# Reshaping a nanobody against a Deinococcus cupin

The target was a quercetin dioxygenase-like cupin family protein from Deinococcus: MKAVVRNWKDVPAEEPAPGVTRKYVHGEQAMVAQFELGGGSVVLWHEHPHEQISVIVSGRLRFEFGSPDAPDIMEAAAGDTVVIPGGLPHRVTVLEGARVLDVFAPPREDWTLARVEATDAG

The starting binder was a nanobody (VHH): EVQLVESGGGVVQPGGSLRLSCAASGFDFKLSGLSWVRQAPGKGPEWVSSIGARFDTTMYADSVKGRFTISRDNSKNTLYLQMNSLRPEDTALYYCAKDGGFVLPDDRSSQGTLVTVSS

Backbone model:
Amino acid sequence: MKAVVRNWKDVPAEEPAPGVTRKYVHGEQAMVAQFELGGGSVVLWHEHPHEQISVIVSGRLRFEFGSPDAPDIMEAAAGDTVVIPGGLPHRVTVLEGARVLDVFAPPREDWTLARVEATDAG
Amino acid sequence: EVQLVESGGGVVQPGGSLRLSCAASGFDFKLSGLSWVRQAPGKGPEWVSSIGARFDTTMYADSVKGRFTISRDNSKNTLYLQMNSLRPEDTALYYCAKDGGFVLPDDRSSQGTLVTVSS
């Protein structure tokens, strides 16, 4: 296996929702995704087994964790890092338009397999 | 492309029941978490319920706990919402979303299915 260099400018962009841009690169055990998020966007309550570390490059976000009935609430802005254990339910509200780097371990196979299925049939 | 098509809405009396369906295509359904969202007239979107992919973990807004049940059938690529003991405040356009989904203040990306609970 060889090391590779990638530049974000050369990574294909996806638009999972209007005003949201996603790019990602991954190895076998880790993924980094770059998001551009419009203010007012909400990532609904969800959970995933992948551990997530969000690095806020710019903007301001509100994170809610745990139980929708009684969430732990915190805000994060440029320079902050948010560690989200695998399996922890969370919701994210974008207060000011943001650029965020999300690290996942293991990689989000739900994203990579969806692209492969478009070409390989499943 | 990802497609989500809602159905099963209608007009019911308070205390009645409805079952909503969300037919999905364009992604690996069994690997994705799924959610129901509703939007009442003149209000912003309100998260209703979510179901996880791997652990089938279910989550509900406090306002619907004990009355609504989220479920999925991976063999049919279909998400369901069983709605019991319906109240007038449950009146809304219901739509589904993939992987937590992104909800904009004025989201028009999904057609949804209308539920009207009237006395």
């Amino acid at each position: 296996m060889k090391a590779v260099v990638r530049n974000w400018k050369d990574v294909p962009a996806e638009e999972p929702a209007p005003g949201v841009t996603r790019k990602y690169v991954h190895g076998e055990q880790a993924m980094v995704a770059q998001f551009e998020l419009g203010g007012g966007s909400v990532v609904l309550w969800h959970e995933h087994p992948h551990e997530q570390i969000s690095v806020i490059v710019s903007g301001r976000l509100r994170f809610e964790f745990g139980s929708p009935d009684a969430p732990d609430i915190m805000e994060a802005a440029a320079g902050d890092t948010v560690v989200i254990p695998g399996g922890l339910p969370h919701r994210v509200t974008v207060l000011e338009g943001a650029r965020v780097l999300d690290v996942f371990a293991p990689p989000r196979e739900d994203w990579t397999l969806a692209r492969v299925e478009a070409t390989d049939a499943g | 492309e990802v497609q989500l098509v809602e159905s099963g809405g209608g007009v019911v009396q308070p205390g009645g029941s409805l079952r909503l369906s969300c037919a999905a295509s364009g992604f690996d359904f069994k690997l994705s978490g799924l959610s129901w969202v509703r939007q009442a007239p003149g209000k912003g979107p309100e998260w209703v319920s979510s179901i996880g992919a791997r652990f089938d973990t279910t989550m509900y807004a406090d306002s619907v706990k004990g009355r609504f049940t989220i479920s999925r059938d991976n063999s049919k690529n279909t998400l369901y919402l069983q709605m019991n003991s319906l109240r007038p405040e449950d009146t809304a356009l219901y739509y589904c979303a993939k992987d937590g989904g992104f909800v904009l203040p004025d989201d028009r990306s999904s057609q949804g299915t209308l539920v009207t609970v009237s006395s």

The site combined target strand residues, notably G40 to V43, with loops at P16 to P18 and L44 to E47 and a helical patch at E109 to W111. Initially, binder G100, G101 and V103 made backbone hydrogen bonds with target L44 and V42, while binder F102 lay against target P16, A17, V20 and V43.

Numbering runs sequentially along each chain, not by an antibody scheme. All structures and binding effects came from computation rather than measurement.

## 1. D28P + S50K + L104I

Scoring D28P + S50K + L104I suggested poorer predicted binding than the start. Binder S50 had hydrogen-bonded to the backbone of target W45, L104 had rested on target P18 and S41, and D28 had grazed target E117. A long lysine might fit badly in serine's place, but the variant had no reliable pose to inspect. The starting design stayed.

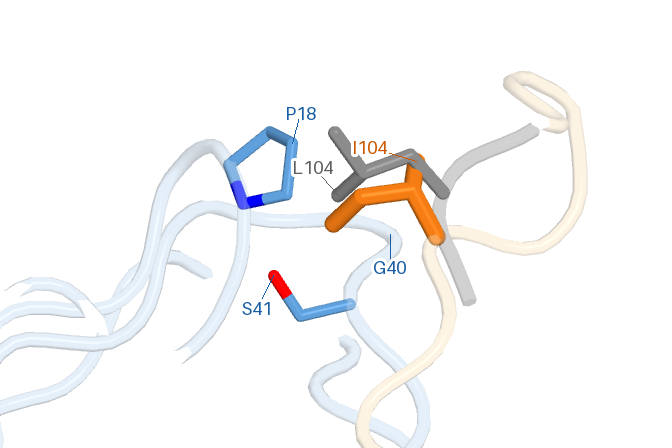
L104I is shown near target P18, G40 and S41, with the old side chain gray, the new one orange and target residues blue. In every panel, a dashed line is a polar contact in that particular model; the text follows the consensus of the predictions, so the two can differ.

## 2. G100P + D107F

With G100P + D107F in place, predicted binding rose sharply, and both changes were kept. Binder D107 had lacked a steady contact, whereas phenylalanine covered target A17 and P18, plausibly burying nonpolar surface. Proline gave up glycine's backbone bond to target L44 and only brushed R22 and W111, though it may have stiffened the binder loop. Binder D99 also settled against target H46. Neither change was tested alone.

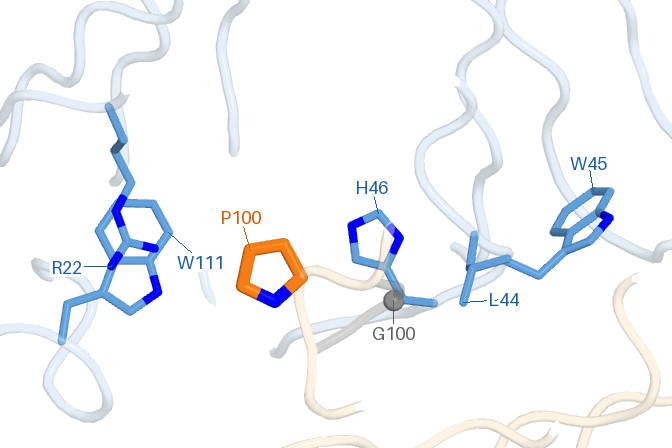
G100P is shown with target R22, L44, H46 and W111.

## 3. L31M + D99A

There was reason to expect that L31M + D99A made binding much weaker than in the best design so far. Binder L31 had leaned on target E109 and D110. Alanine removed a negative charge near target D110, but also the side chain that met H46 and formed a salt bridge with R108. No dependable pose emerged, and the pair was dropped.

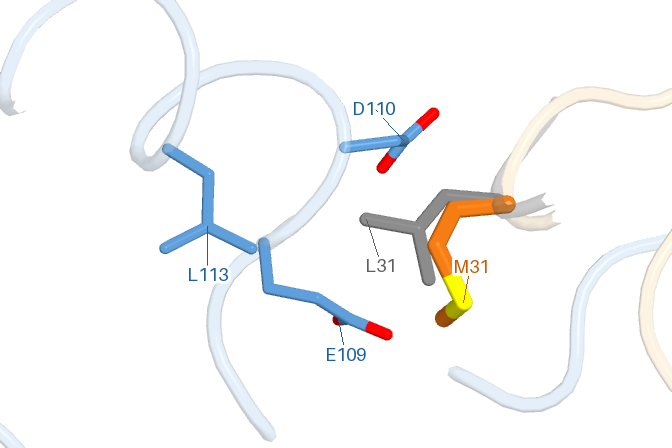
L31M is overlaid on the earlier design's pose beside target E109, D110 and L113.

## 4. R54T + M59Y + G101I

Introduced into the best design so far, R54T + M59Y + G101I produced a large predicted loss and was rejected. Binder R54 had touched target P49, M59 had nestled among target W45, H46, P68 and P89, and G101 had bonded to target L44's backbone. Bulkier residues at 59 and 101 may have crowded the interface, but the variant could not be placed confidently.

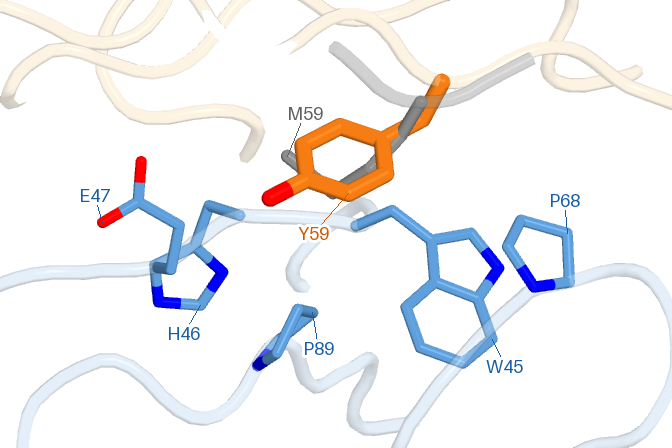
M59Y is shown with target W45, H46, P68 and P89.

## 5. D99P + L104G

Scoring D99P + L104G suggested far poorer predicted binding, so neither was kept. Proline lost binder D99's contacts with target H46 and R108. Glycine only skimmed target G40 and S41, where leucine had covered P18 and S41. Both changes removed side-chain contacts, and either could have contributed.

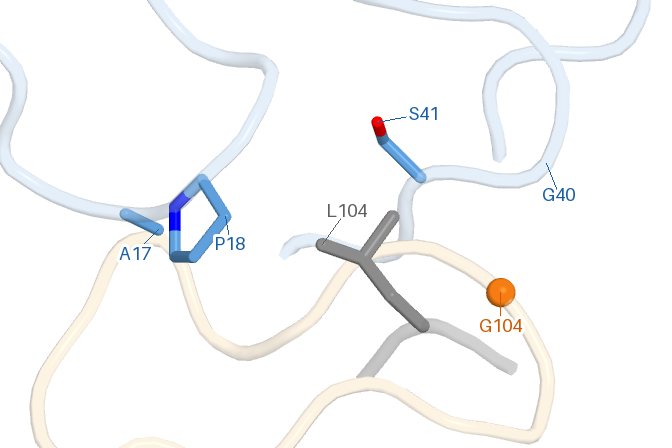
L104G is shown with target A17, P18, G40 and S41.

## 6. K30S + L31I + L104T

With K30S + L31I + L104T in place, modelled binding rose, and all three were carried forward. Binder T104, with a hydroxyl that leucine lacks, hydrogen-bonded to target P18's backbone. Binder I31 added target L113 to its contacts, while position 30 stayed unengaged. Elsewhere, binder K98 gained a bond to target D110's backbone. The additions apparently outweighed lost packing of binder V37 on target L44 and binder F107 on target A17.

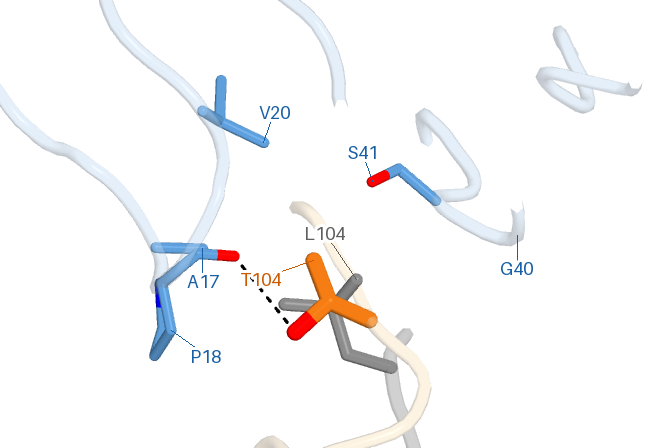
L104T is shown with target P18, V20 and S41.

## 7. F55G + V103I

There was reason to expect that F55G + V103I made binding stronger, and this became the best design so far. Binder I103 kept valine's backbone bond to target V42 and its contact with L44, but no longer packed against V42. Glycine gave up binder F55's contacts with target E47, P49 and G87. These contacts did not explain the gain.

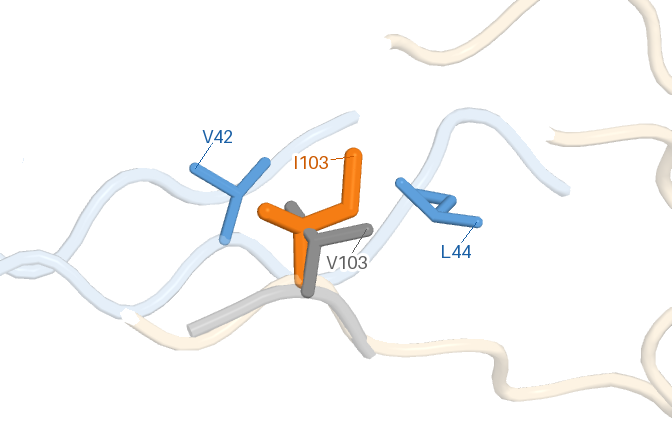
V103I is shown with target V42 and L44.

## 8. G33S + F102I

Added to the best design so far, G33S + F102I produced a predicted loss and was discarded. Binder I102 retained target A17, V20 and V43 but lost P16, suggesting that the aromatic ring spanned this nonpolar patch better. Binder S33 gained only a glancing contact with target H46. Binder K98 also lost its bond to target D110, whose charge now lay close to binder D99.

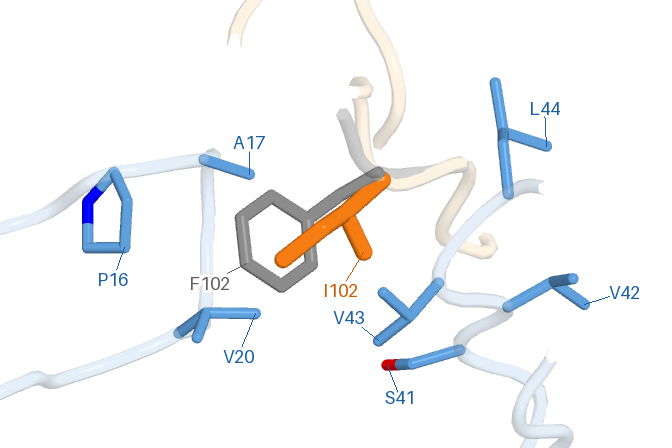
F102I is shown with target P16, A17, V20 and V43.

## 9. S35T + T57D + F107T

Scoring S35T + T57D + F107T pointed to much poorer predicted binding, and the set was dropped. The nanobody docked differently. Binder position 57 left target E47 for L44 and a salt bridge with R91, position 107 left target P18, and position 35 lost its faint contact with target L44 and W45. Repulsion between aspartate and target E47 may have encouraged the move.

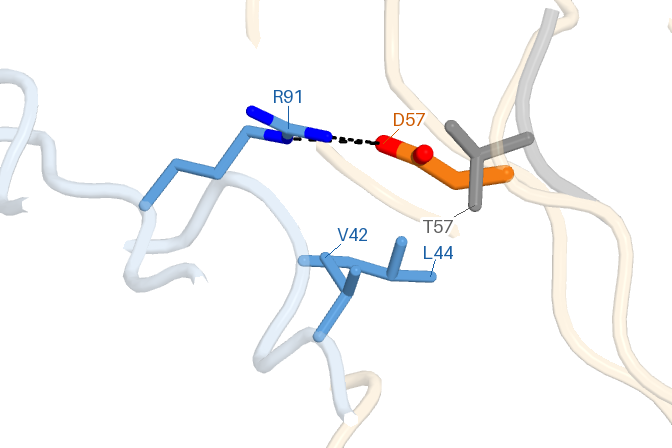
T57D is shown near target V42, L44 and R91, with the old binder overlaid on the new pose.

## 10. D28N + P100S

With D28N + P100S in place, predicted binding fell, and neither was retained. Serine traded binder P100's contact with target W111 for H46, while the previously unengaged position 28 just reached target L113. Binder K98 lost its bond to target D110, and binder D99 left target H46. Proline's rigidity may have helped position those neighbours.

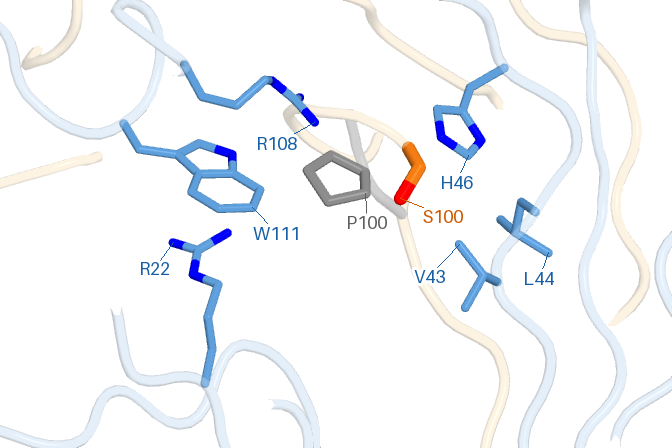
P100S is shown with target R22, H46, R108 and W111.

## 11. T104M + D106Y + F107W

T104M + D106Y + F107W was expected to make binding much weaker and was set aside. Methionine touched target A17 and S41 but lost threonine's bond to P18. Binder W107 reached target A17 as well as P18, while Y106 lost aspartate's slight contact. The larger ring seemingly could not offset the losses, which included binder K98's bond and binder P105's contact with target G40.

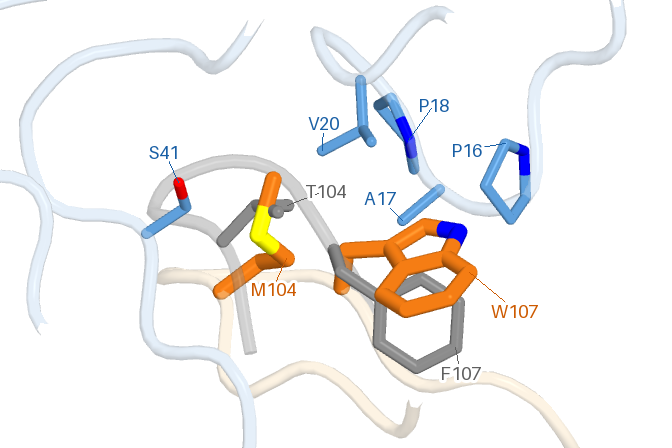
T104M and F107W are shown with target A17, P18 and S41.

## 12. F27Y + G52E + D99G

Introduced into the best design so far, F27Y + G52E + D99G produced a large computed loss and was rejected. In an altered pose, binder position 52 moved from the fringe of target E47 to bond with W45's backbone and pair with R91. Binder Y27 lost target A114, and G99 only grazed target L44 to H46. As in trial 9, a new salt bridge accompanied a poorer overall prediction.

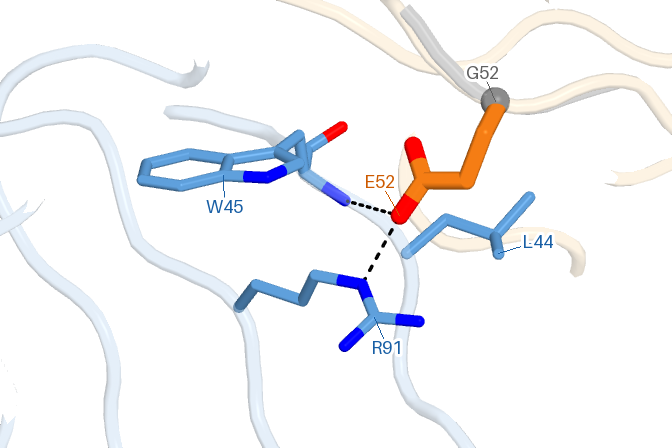
G52E is shown near target L44, W45 and R91, with the old binder overlaid on the new pose.

## 13. D28P + T104S + P105E

Scoring D28P + T104S + P105E suggested poorer predicted binding, so none was adopted. Binder P28 gained contacts with target D110, L113, A114 and E117. However, binder E105 lost target G40, K98 lost its backbone bond, and S104 touched target S41 without bonding to P18. Since serine also has a hydroxyl, threonine's methyl group may have helped orient that bond.

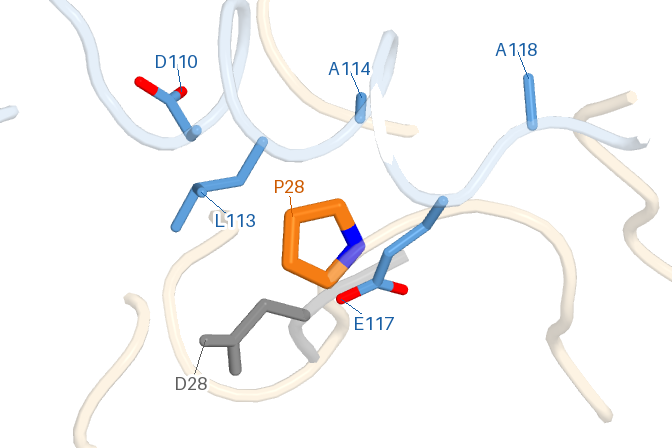
D28P is shown with target D110, L113, A114 and E117.

## 14. S50L + G52N

With S50L + G52N in place, modelled binding fell, and the pair was dropped. Binder L50 lay against target W45 and H46 but could not supply serine's hydrogen bond. Binder N52 bonded to target E47, which glycine had hardly reached. Binder T57 and M59 lost contact with target E47 and H46 respectively, perhaps displaced by the added bulk.

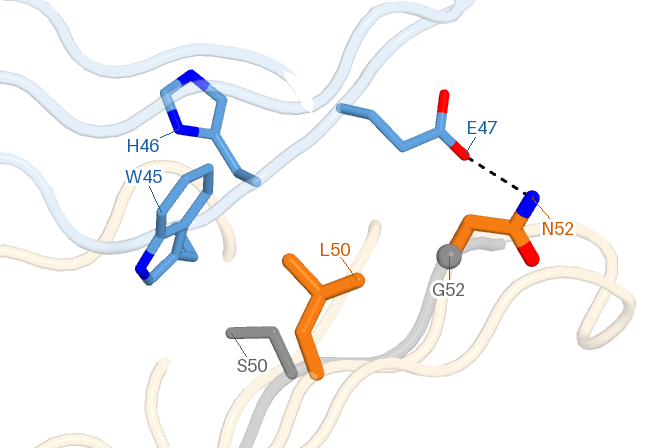
S50L and G52N are shown with target W45, H46 and E47.

## 15. M59Q + I103P

There was reason to expect that M59Q + I103P made binding far weaker, and neither was kept. Binder I103 had paired with target V42 through its backbone, and proline lacks the amide hydrogen that such pairing often needs. Glutamine also put a polar group where binder M59 had met the rings of target W45, H46, P68 and P89. Without a trustworthy pose, both explanations remained tentative.

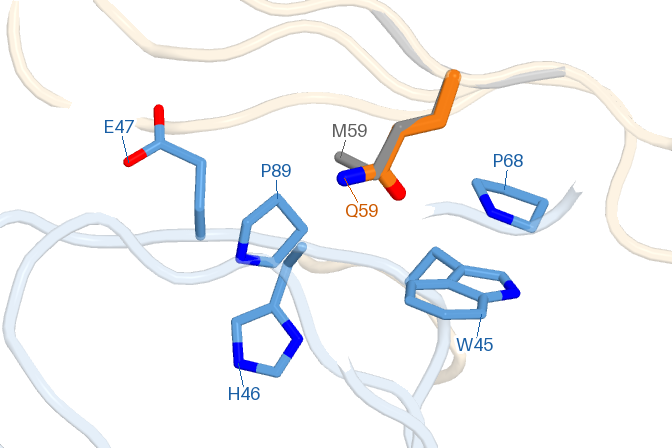
M59Q is overlaid on the earlier design's pose beside target W45, H46, P68 and P89.

## 16. S50V + K98Y + P100L

Added to the best design so far, S50V + K98Y + P100L produced a large predicted loss and was discarded. Binder S50 and K98 had bonded to the backbones of target W45 and D110, and binder P100 had rested on target W111. All three interactions were put at risk together, and no convincing pose showed which mattered most.

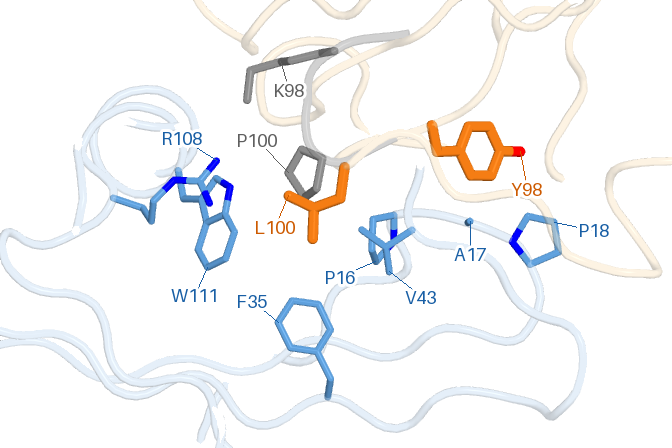
P100L and K98Y are shown with target P18, F35, V43, R108 and W111.

## 17. D28A + T57N + G101D

Scoring D28A + T57N + G101D suggested much poorer predicted binding, and the set was rejected. Binder D101 kept the backbone bond to target L44, N57 added a bond to target E47, and A28 brushed target L113 and A114. Yet binder K98 and F107 lost target D110 and P18 respectively. Placing a charge against nonpolar target L44 may have been costly.

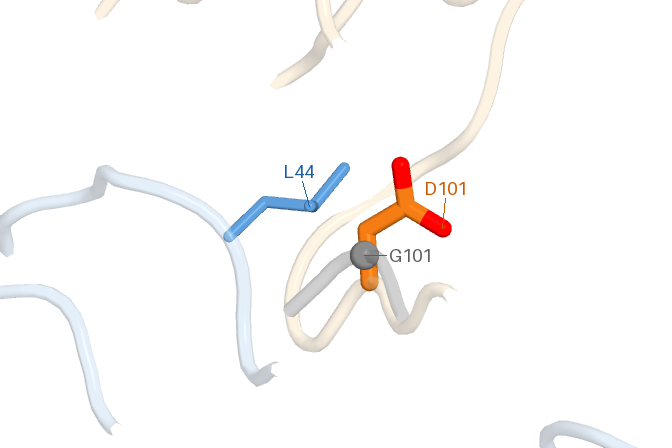
G101D is shown with target L44.

## The resulting design

The best design overall came from trial 7. It carried K30S + L31I + F55G + G100P + V103I + L104T + D107F and was predicted to bind far better than the start, with a confidently modelled interface.

Its sequence was: EVQLVESGGGVVQPGGSLRLSCAASGFDFSISGLSWVRQAPGKGPEWVSSIGARGDTTMYADSVKGRFTISRDNSKNTLYLQMNSLRPEDTALYYCAKDPGFITPDFRSSQGTLVTVSS

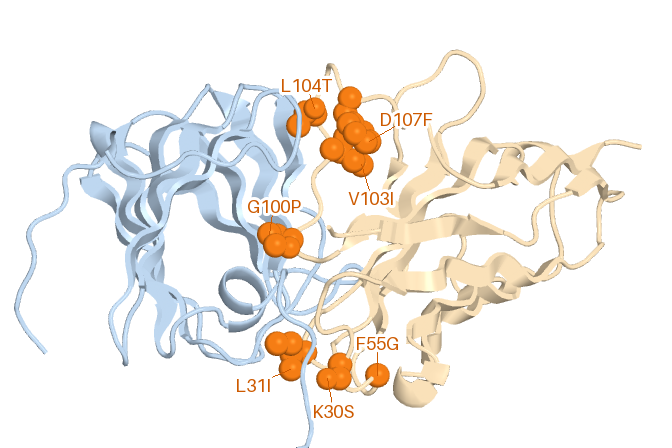
The final complex is shown with the target pale blue, the binder pale orange and side chains that differ from the start as orange spheres.

## What this target wants from a binder

The predictions favored a binder loop that paired with the backbone of target L44 and V42, using glycine at 101 and a branched nonpolar residue at 103. Around this pairing, they favored phenylalanines at binder 102 and 107 against target P16 to P18, threonine at 104 bonding to target P18, and proline at 100 beside target W111. Binder K98 and D99 completed the loop's hold at target D110 and H46.

Outside that loop, the preferred design had a small hydrogen-bonding serine at 50 for target W45, a flexible nonpolar methionine at 59 among the target's rings, and isoleucine at 31 against target E109 and D110.

The predictions disfavored variants with more bulk at binder 50 or 101, proline at 103, an acid at 52 or 57 near target E47, or a replacement for D99. Because changes always came in groups, these preferences remained inferences. New contacts often came at the expense of existing ones, so each change was best judged across the whole interface.